The target is a DUF3052 domain-containing protein from an unclassified Azospirillum.

Target sequence: MPDTLPETLLLTPGTRARLIGLPKSLAPLFEPLPPGVHLNESGAEPAGWLMLFAKDRPALDAFATVAVSEVAYDGVLWIAHREDHLPADTVRQAMEPFGFDAVAAAPLTEAWMALRFRPKERVAPEI

Starting nanobody, numbered sequentially along the chain: QVQLVESGGGLVQAGGSLRLSCAASGRSFSLFIMGWFRQAPGKEREFVAAISRGGGTTYYADSVKGRFTISRDNAKNTVYLQMNSLKPEDTAVYYCAAILALDLLNLNNVPKAYWGQGTQVTVSS

In silico complex, binder last:
Amino acid sequence: MPDTLPETLLLTPGTRARLIGLPKSLAPLFEPLPPGVHLNESGAEPAGWLMLFAKDRPALDAFATVAVSEVAYDGVLWIAHREDHLPADTVRQAMEPFGFDAVAAAPLTEAWMALRFRPKERVAPEI
Amino acid sequence: QVQLVESGGGLVQAGGSLRLSCAASGRSFSLFIMGWFRQAPGKEREFVAAISRGGGTTYYADSVKGRFTISRDNAKNTVYLQMNSLKPEDTAVYYCAAILALDLLNLNNVPKAYWGQGTQVTVSS
């Protein structure tokens, strides 16, 4: 039995959340939000859950800094990307200078995949 | 609500090749990351390979990199595992999995997935 999309994406009730660059065509994926989830505006307190939507490399480059600055330390950070325009490895490499490692992958739609990131110091070293 | 049926297993000599297939029934095939796992007698099930919904990203266990190739055909609701340069250590029951989310730090950790019944692969020395 599959989880709901919010459960898969770790978007829990009561969370302060942020969506950056959400395409209108994907809006139904986030309606309704779980109970008590509130969408932050730009410049609000750090979000415990954040998803950046990057259709291509320029979009990722334009907004990655904002996403990192607006998510709480070790909050849930997702980068949604179009595989045909922005390969997963390119997203991982783009996030490397910010000190983030990809820790999970989840499908959103036929065209969009999402990668979840954590600060490198929070990822257990491989032994 | 997905049913997965593996096929293509069998007996092969070391150095040989096999191609496994996993046919899916149900409308949700196109929403899953698809994967292959294997379990040898007396061992825990281990990750072999996974492929993103669109096929643009693949993941492999270190033990099979360069020898195995995962692919999928969404029009046929089928995922494949091409296994080349087979070794006796590859002997196991191979399971197809439909995965909701993949743990990139521990590919063996699949808390939510649908599983096939498995197909036996035996590699003789």

All structures and binding effects described here were computed, not measured in a laboratory.

## Mutant 1

S30I + A101G + K112R changed three binder residues. Ser30 in CDR1 grazed target Glu110; in CDR3, Ala101 brushed target Thr8, Ala105 and Ala106, and Lys112 formed a salt bridge with target Asp3. With these changes introduced, predicted affinity fell. No reliable bound structure emerged, so the cause was unclear, and the starting design stayed.

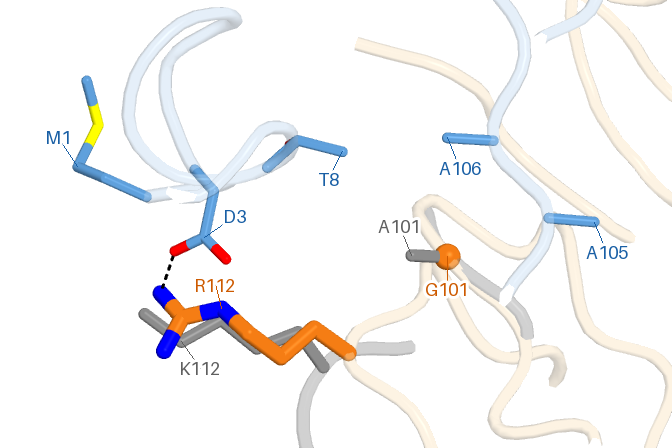
K112R and A101G near target Asp3, Thr8 and Ala105, with old side chains gray, new ones orange and target residues blue. Dashes in these pictures mark polar contacts in a single prediction; some don't hold up in repeat predictions, and the text doesn't count them.

## Mutant 2

In L31R + S52K + L100R, the binder's Leu31 had skimmed target Pro107, Ser52 in CDR2 had hydrogen-bonded to target Glu83, and Leu100 had rested on target Pro2. The combination weakened predicted affinity and was dropped. Its placement was uncertain, though three long cationic side chains may have been hard to accommodate together.

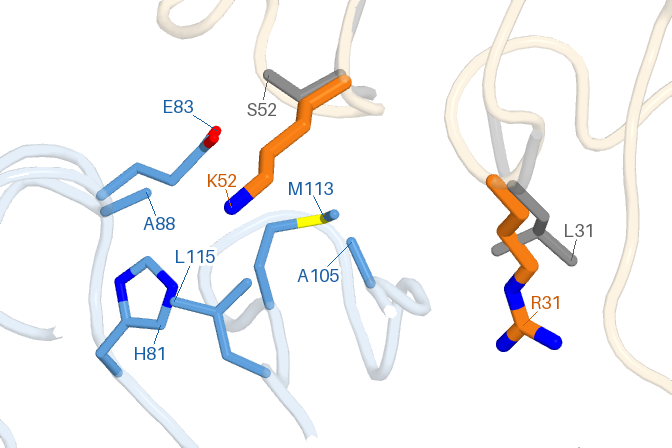
S52K and L31R, laid onto the earlier pose, with target Glu83, Ala105 and Met113.

## Mutant 3

R53F + L100V + L102R replaced the binder's Arg53, which lay against target Glu110 and Met113 and bonded to the Glu110 backbone. It also replaced Leu100, on target Pro2, and Leu102, which paired backbone to backbone with target Ala105. Given these changes, binding was expected to diminish. They were discarded, with no dependable pose to explain the loss.

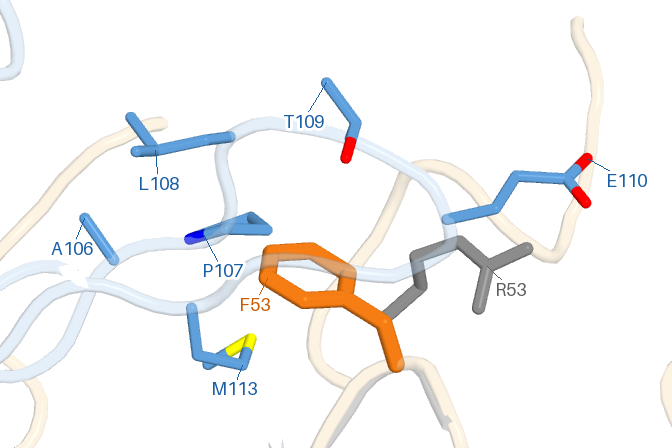
R53F, laid onto the earlier pose, near target Pro107, Glu110 and Met113.

## Mutant 4

G54D + L102F altered the binder's Gly54, just within reach of target Glu83, and Leu102, the backbone partner of target Ala105. In silico, this looked like a downgrade and was set aside. The binding mode was unresolved, but an aspartate near Glu83 could have been repelled.

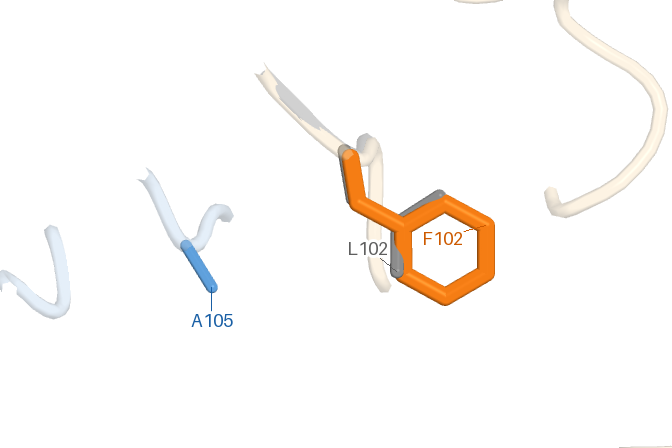
L102F beside target Ala105.

## Mutant 5

R53V + L104S removed the binder's Arg53 from target Glu110 and Met113. It also replaced Leu104, which lay along the target strand from Ala102 to Ala105 and shared a backbone hydrogen bond with Val103. Predicted affinity dropped, and the pair was not kept. No trustworthy complex was obtained; serine would plausibly have covered that hydrophobic strand poorly.

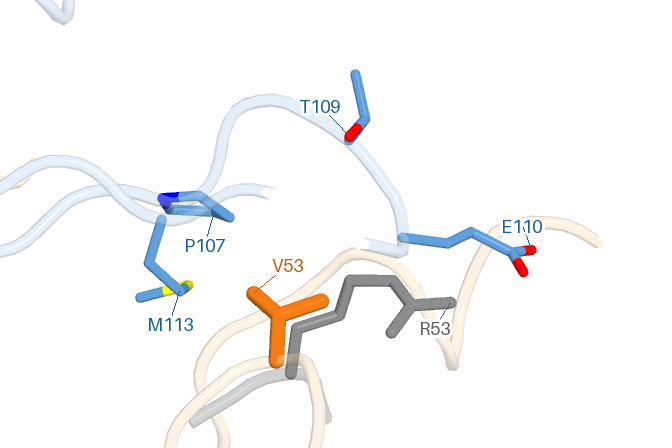
R53V, laid onto the earlier pose, near target Pro107, Glu110 and Met113.

## Mutant 6

S30D + L105F changed the binder's Ser30, at the fringe of target Glu110, and Leu105, nestled against target Val103 and Val123. With both introduced, predicted affinity fell, leaving the starting design in place. The pose was again uncertain. Repulsion from Glu110 and crowding by the ring were both possible.

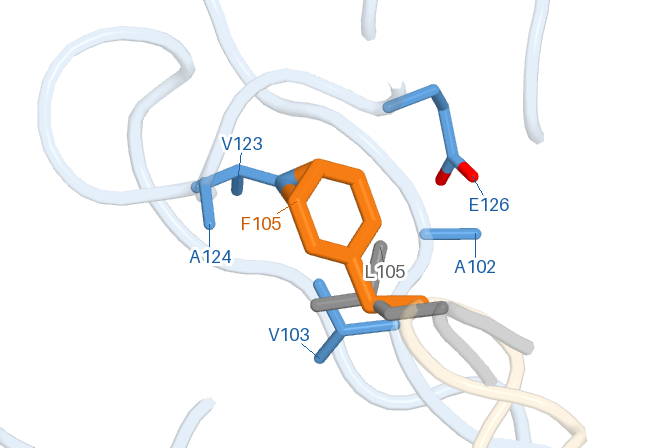
L105F near target Val103 and Val123.

## Mutant 7

A101L + K112N enlarged the binder's Ala101, which only brushed target Thr8, Ala105 and Ala106, and replaced Lys112, the salt-bridge partner of target Asp3. The pair improved predicted affinity and became the best design so far.

Leu101 now leaned on helical Thr8 of the target. Asn112 lay against target Pro2 and Asp3, hydrogen-bonding to Thr8 and the Asp3 backbone. Closer packing and a short amide's hydrogen bonds together seemed to outweigh an ion pair.

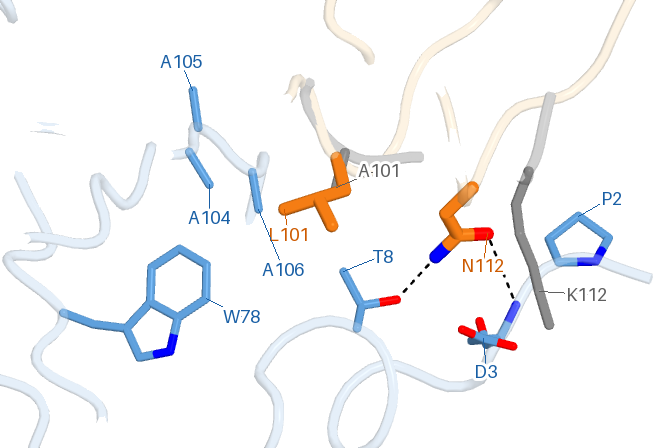
K112N and A101L with target Pro2, Asp3 and Thr8.

## Mutant 8

G54L + N109R replaced the binder's Gly54, whose backbone now bonded to target Glu83, and CDR3's Asn109, which had no lasting target contact. Binding was expected to improve, and both changes were carried forward.

Leu54 kept the bond and added packing against the target's loop residues Glu83 and Asp84, while binder Gly56 gained a backbone bond to Glu83. Arg109 found no steady partner, so the leucine was the likelier contributor, although it was not tested alone.

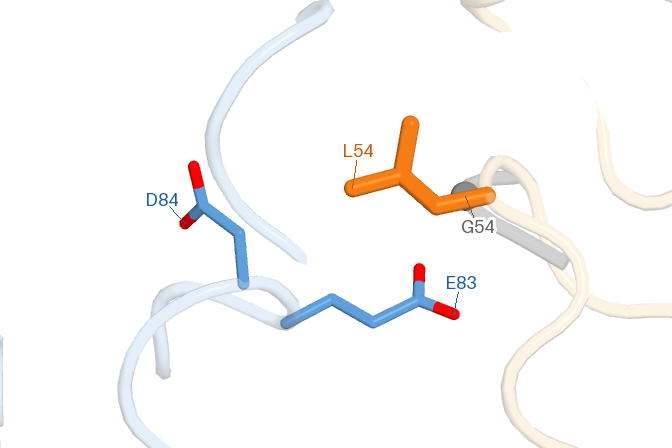
G54L beside target Glu83 and Asp84.

## Mutant 9

F32W + S52D changed the binder's Phe32, which made no steady target contact, and Ser52, hydrogen-bonded to target Glu83. The calculation suggested a downgrade, and the pair was dropped.

Trp32 remained unengaged. Asp52 put its negative charge against Glu83, and the bond from binder Gly56 disappeared. Repulsion probably outweighed a new contact between binder Leu31 and target Glu110.

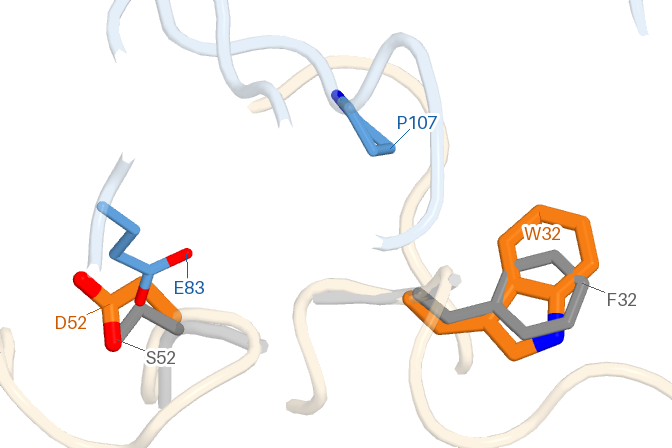
S52D and F32W with target Glu83 and Pro107.

## Mutant 10

L54G + L101G stripped two binder side chains, Leu54 from target Glu83 and Asp84 and Leu101 from target Thr8. Predicted affinity fell sharply, so both leucines stayed.

Gly54 retained only its backbone bond, and Gly101 hardly reached the target. Binder Thr57 gained a bond to Glu83 and Leu104 a contact with target Ala105, but these apparently could not offset lost packing and more flexible loops.

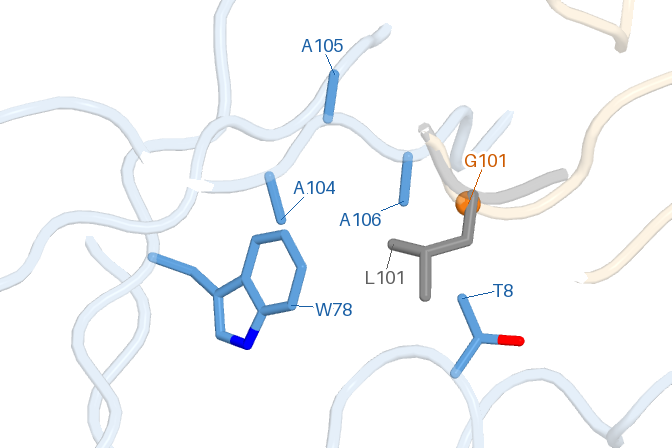
L101G near target Thr8 and Ala105.

## Mutant 11

N108R changed a CDR3 asparagine with no persistent target contact. With it introduced, predicted affinity fell steeply, and it was rejected.

Arg108 formed a salt bridge with Glu126 near the target's C-terminus. Meanwhile, binder Ser28 gained packing on target Glu110 and Arg53 lost it. These contacts did not explain so large a decline.

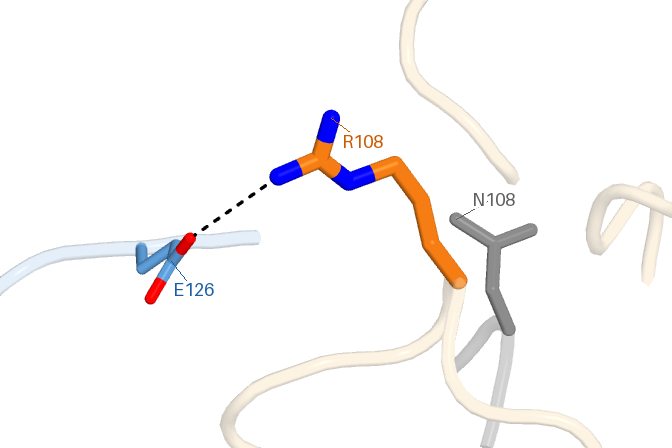
N108R with target Glu126.

## Mutant 12

G56S added a side chain to CDR2's Gly56, which bonded to target Glu83 through its backbone. It improved predicted affinity and gave the best design so far.

Ser56 kept that bond, added another through its hydroxyl, and packed against Glu83. The backbones of binder Arg53 and Gly55 also engaged this glutamate, although Ser28 lost a bond to target Glu110. Surrounding the carboxylate with neutral donors probably accounted for the gain.

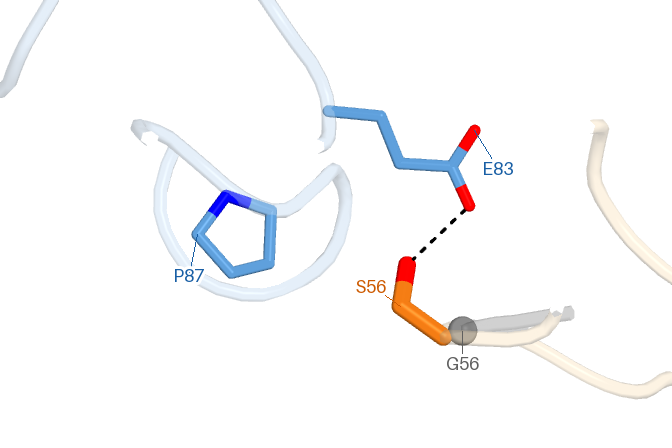
G56S near target Glu83 and Pro87.

## Mutant 13

L102V + L104I + N106Q all lay in CDR3. Leu102 and Leu104 paired with the backbones of target Ala105 and Val103, Leu104 also covered target Ala102 to Ala104, and Asn106 had no steady partner. Binding was expected to be much diminished, and the changes were dropped.

No reliable pose remained to inspect. Branching next to the backbone may have disturbed the strand pairing, though the glutamine could not be excluded.

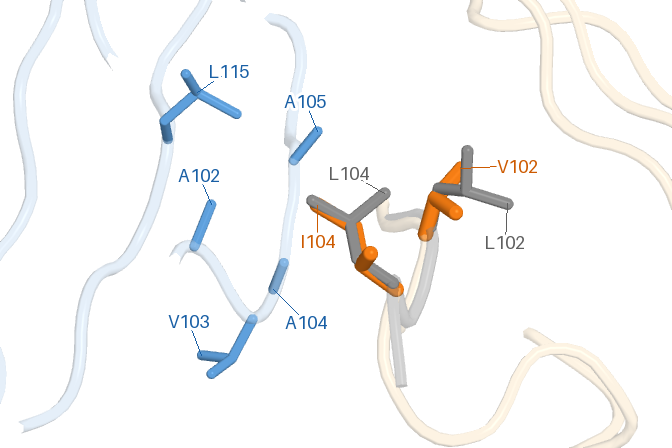
L104I and L102V along target Ala102 to Ala105.

## Mutant 14

F32Y + R53P replaced the binder's Phe32, now grazing target Pro107, and Arg53, which bonded to target Glu83 and Glu110 and lay against Glu110, Ala111 and Met113. In silico, this looked like an upgrade, and both changes were kept.

Tyr32 still only grazed Pro107, and Pro53 retained just the Met113 packing. Binder Ser30 settled against Glu110, while Gly55 lost its Glu83 bond. The contacts offered little explanation. Proline may have stiffened CDR2 in a way the earlier phenylalanine and valine could not.

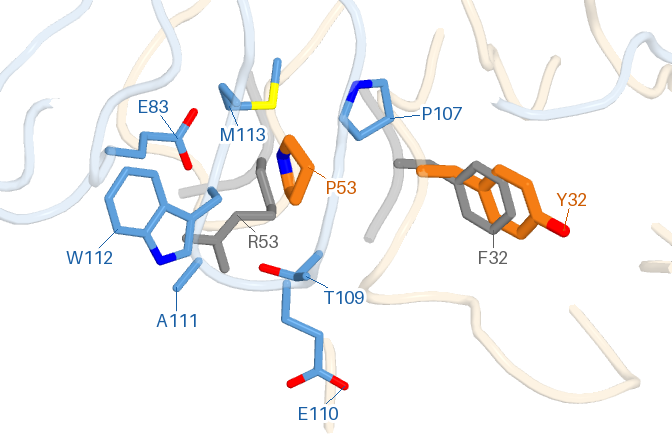
R53P and F32Y with target Pro107, Glu110 and Met113.

## Mutant 15

L31H + P53K + N112V changed the binder's Leu31, now on target Thr109, Pro53, on target Met113, and Asn112, bonded to target Asp3 and Thr8. Predicted affinity declined, so the best design so far stood.

Lys53 made new bonds to target Glu83, Leu108 and Glu110, but His31 only skimmed target Pro107 and Val112 had no steady contact. Binder Ser30 also let go of Glu110, and Tyr114 of target Pro2. Losses at both sites probably outweighed the lysine's gains.

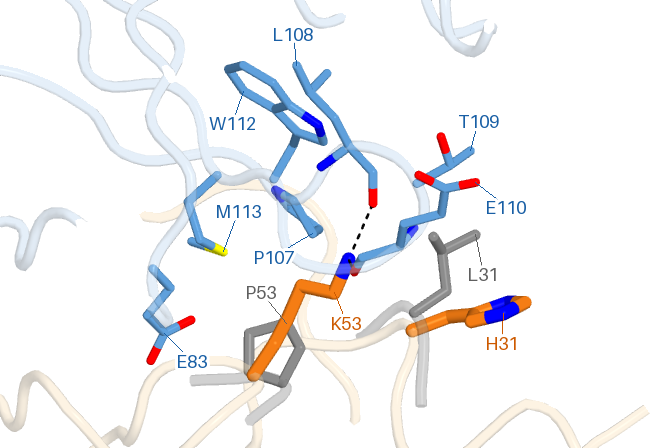
P53K and L31H with target Glu83 and Pro107 to Glu110.

## Mutant 16

L31R + D103P + P111K replaced the binder's Leu31, on target Thr109, Asp103, in marginal contact with target Val103, and Pro111, which had no steady partner. With these introduced, predicted affinity rose, and all were retained.

Arg31 kept the Thr109 packing and hydrogen-bonded to the backbone of target Leu108. Pro103 and Lys111 added no contacts. The new bond may have helped, as may a more positive charge near acidic target loops. L31R had also appeared in mutant 2, whose decline may therefore have come from its other changes.

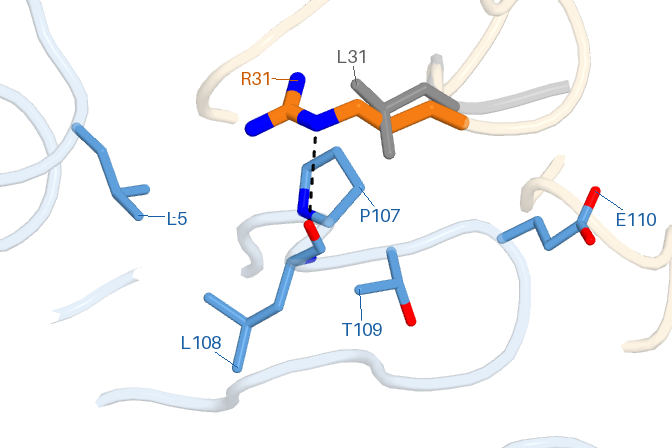
L31R near target Leu108, Thr109 and Glu110.

## What the predictions favor

Mutant 16 was the best design overall, with a confidently modelled interface and far better predicted binding than the start.

Final sequence: QVQLVESGGGLVQAGGSLRLSCAASGRSFSRYIMGWFRQAPGKEREFVAAISPLGSTTYYADSVKGRFTISRDNAKNTVYLQMNSLKPEDTAVYYCAAILLLPLLNLNRVKNAYWGQGTQVTVSS

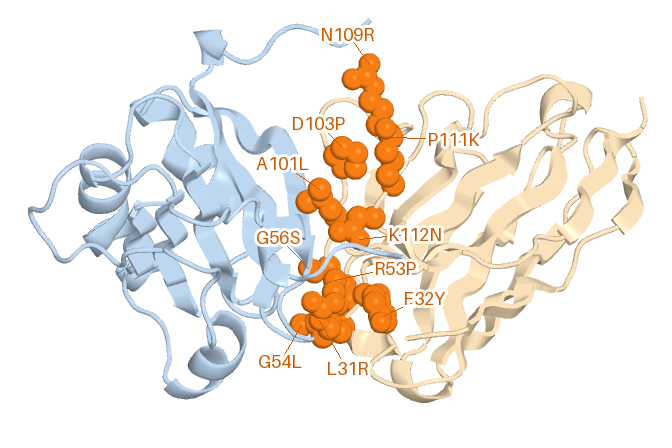
The final complex, with the target pale blue, the binder pale orange and side chains differing from the start as orange spheres.

The predictions favored keeping binder Leu102 and Leu104 paired with the target's Val103 to Ala105 strand, with Leu105 and Ile33 supplying hydrophobic packing alongside. Near the target's N-terminus, they favored binder Leu100 and Tyr114 on Pro2, Leu101 on Thr8, and a short amide, Asn112, bonding to Asp3 and Thr8.

Target Glu83 was best served by small neutral donors, binder Ser52 and Ser56, with Leu54 packed beside them. Target Leu108 to Met113 suited binder Ser30, a long donor in Arg31, and compact Pro53.

The predictions argued against acidic side chains near Glu83, glycine in place of the packing leucines, and replacing the strand-binding leucines, though these lessons came from combined changes. Salt bridges were a poor guide: one was lost in an improved mutant, while binder Arg108 made one at a large predicted cost.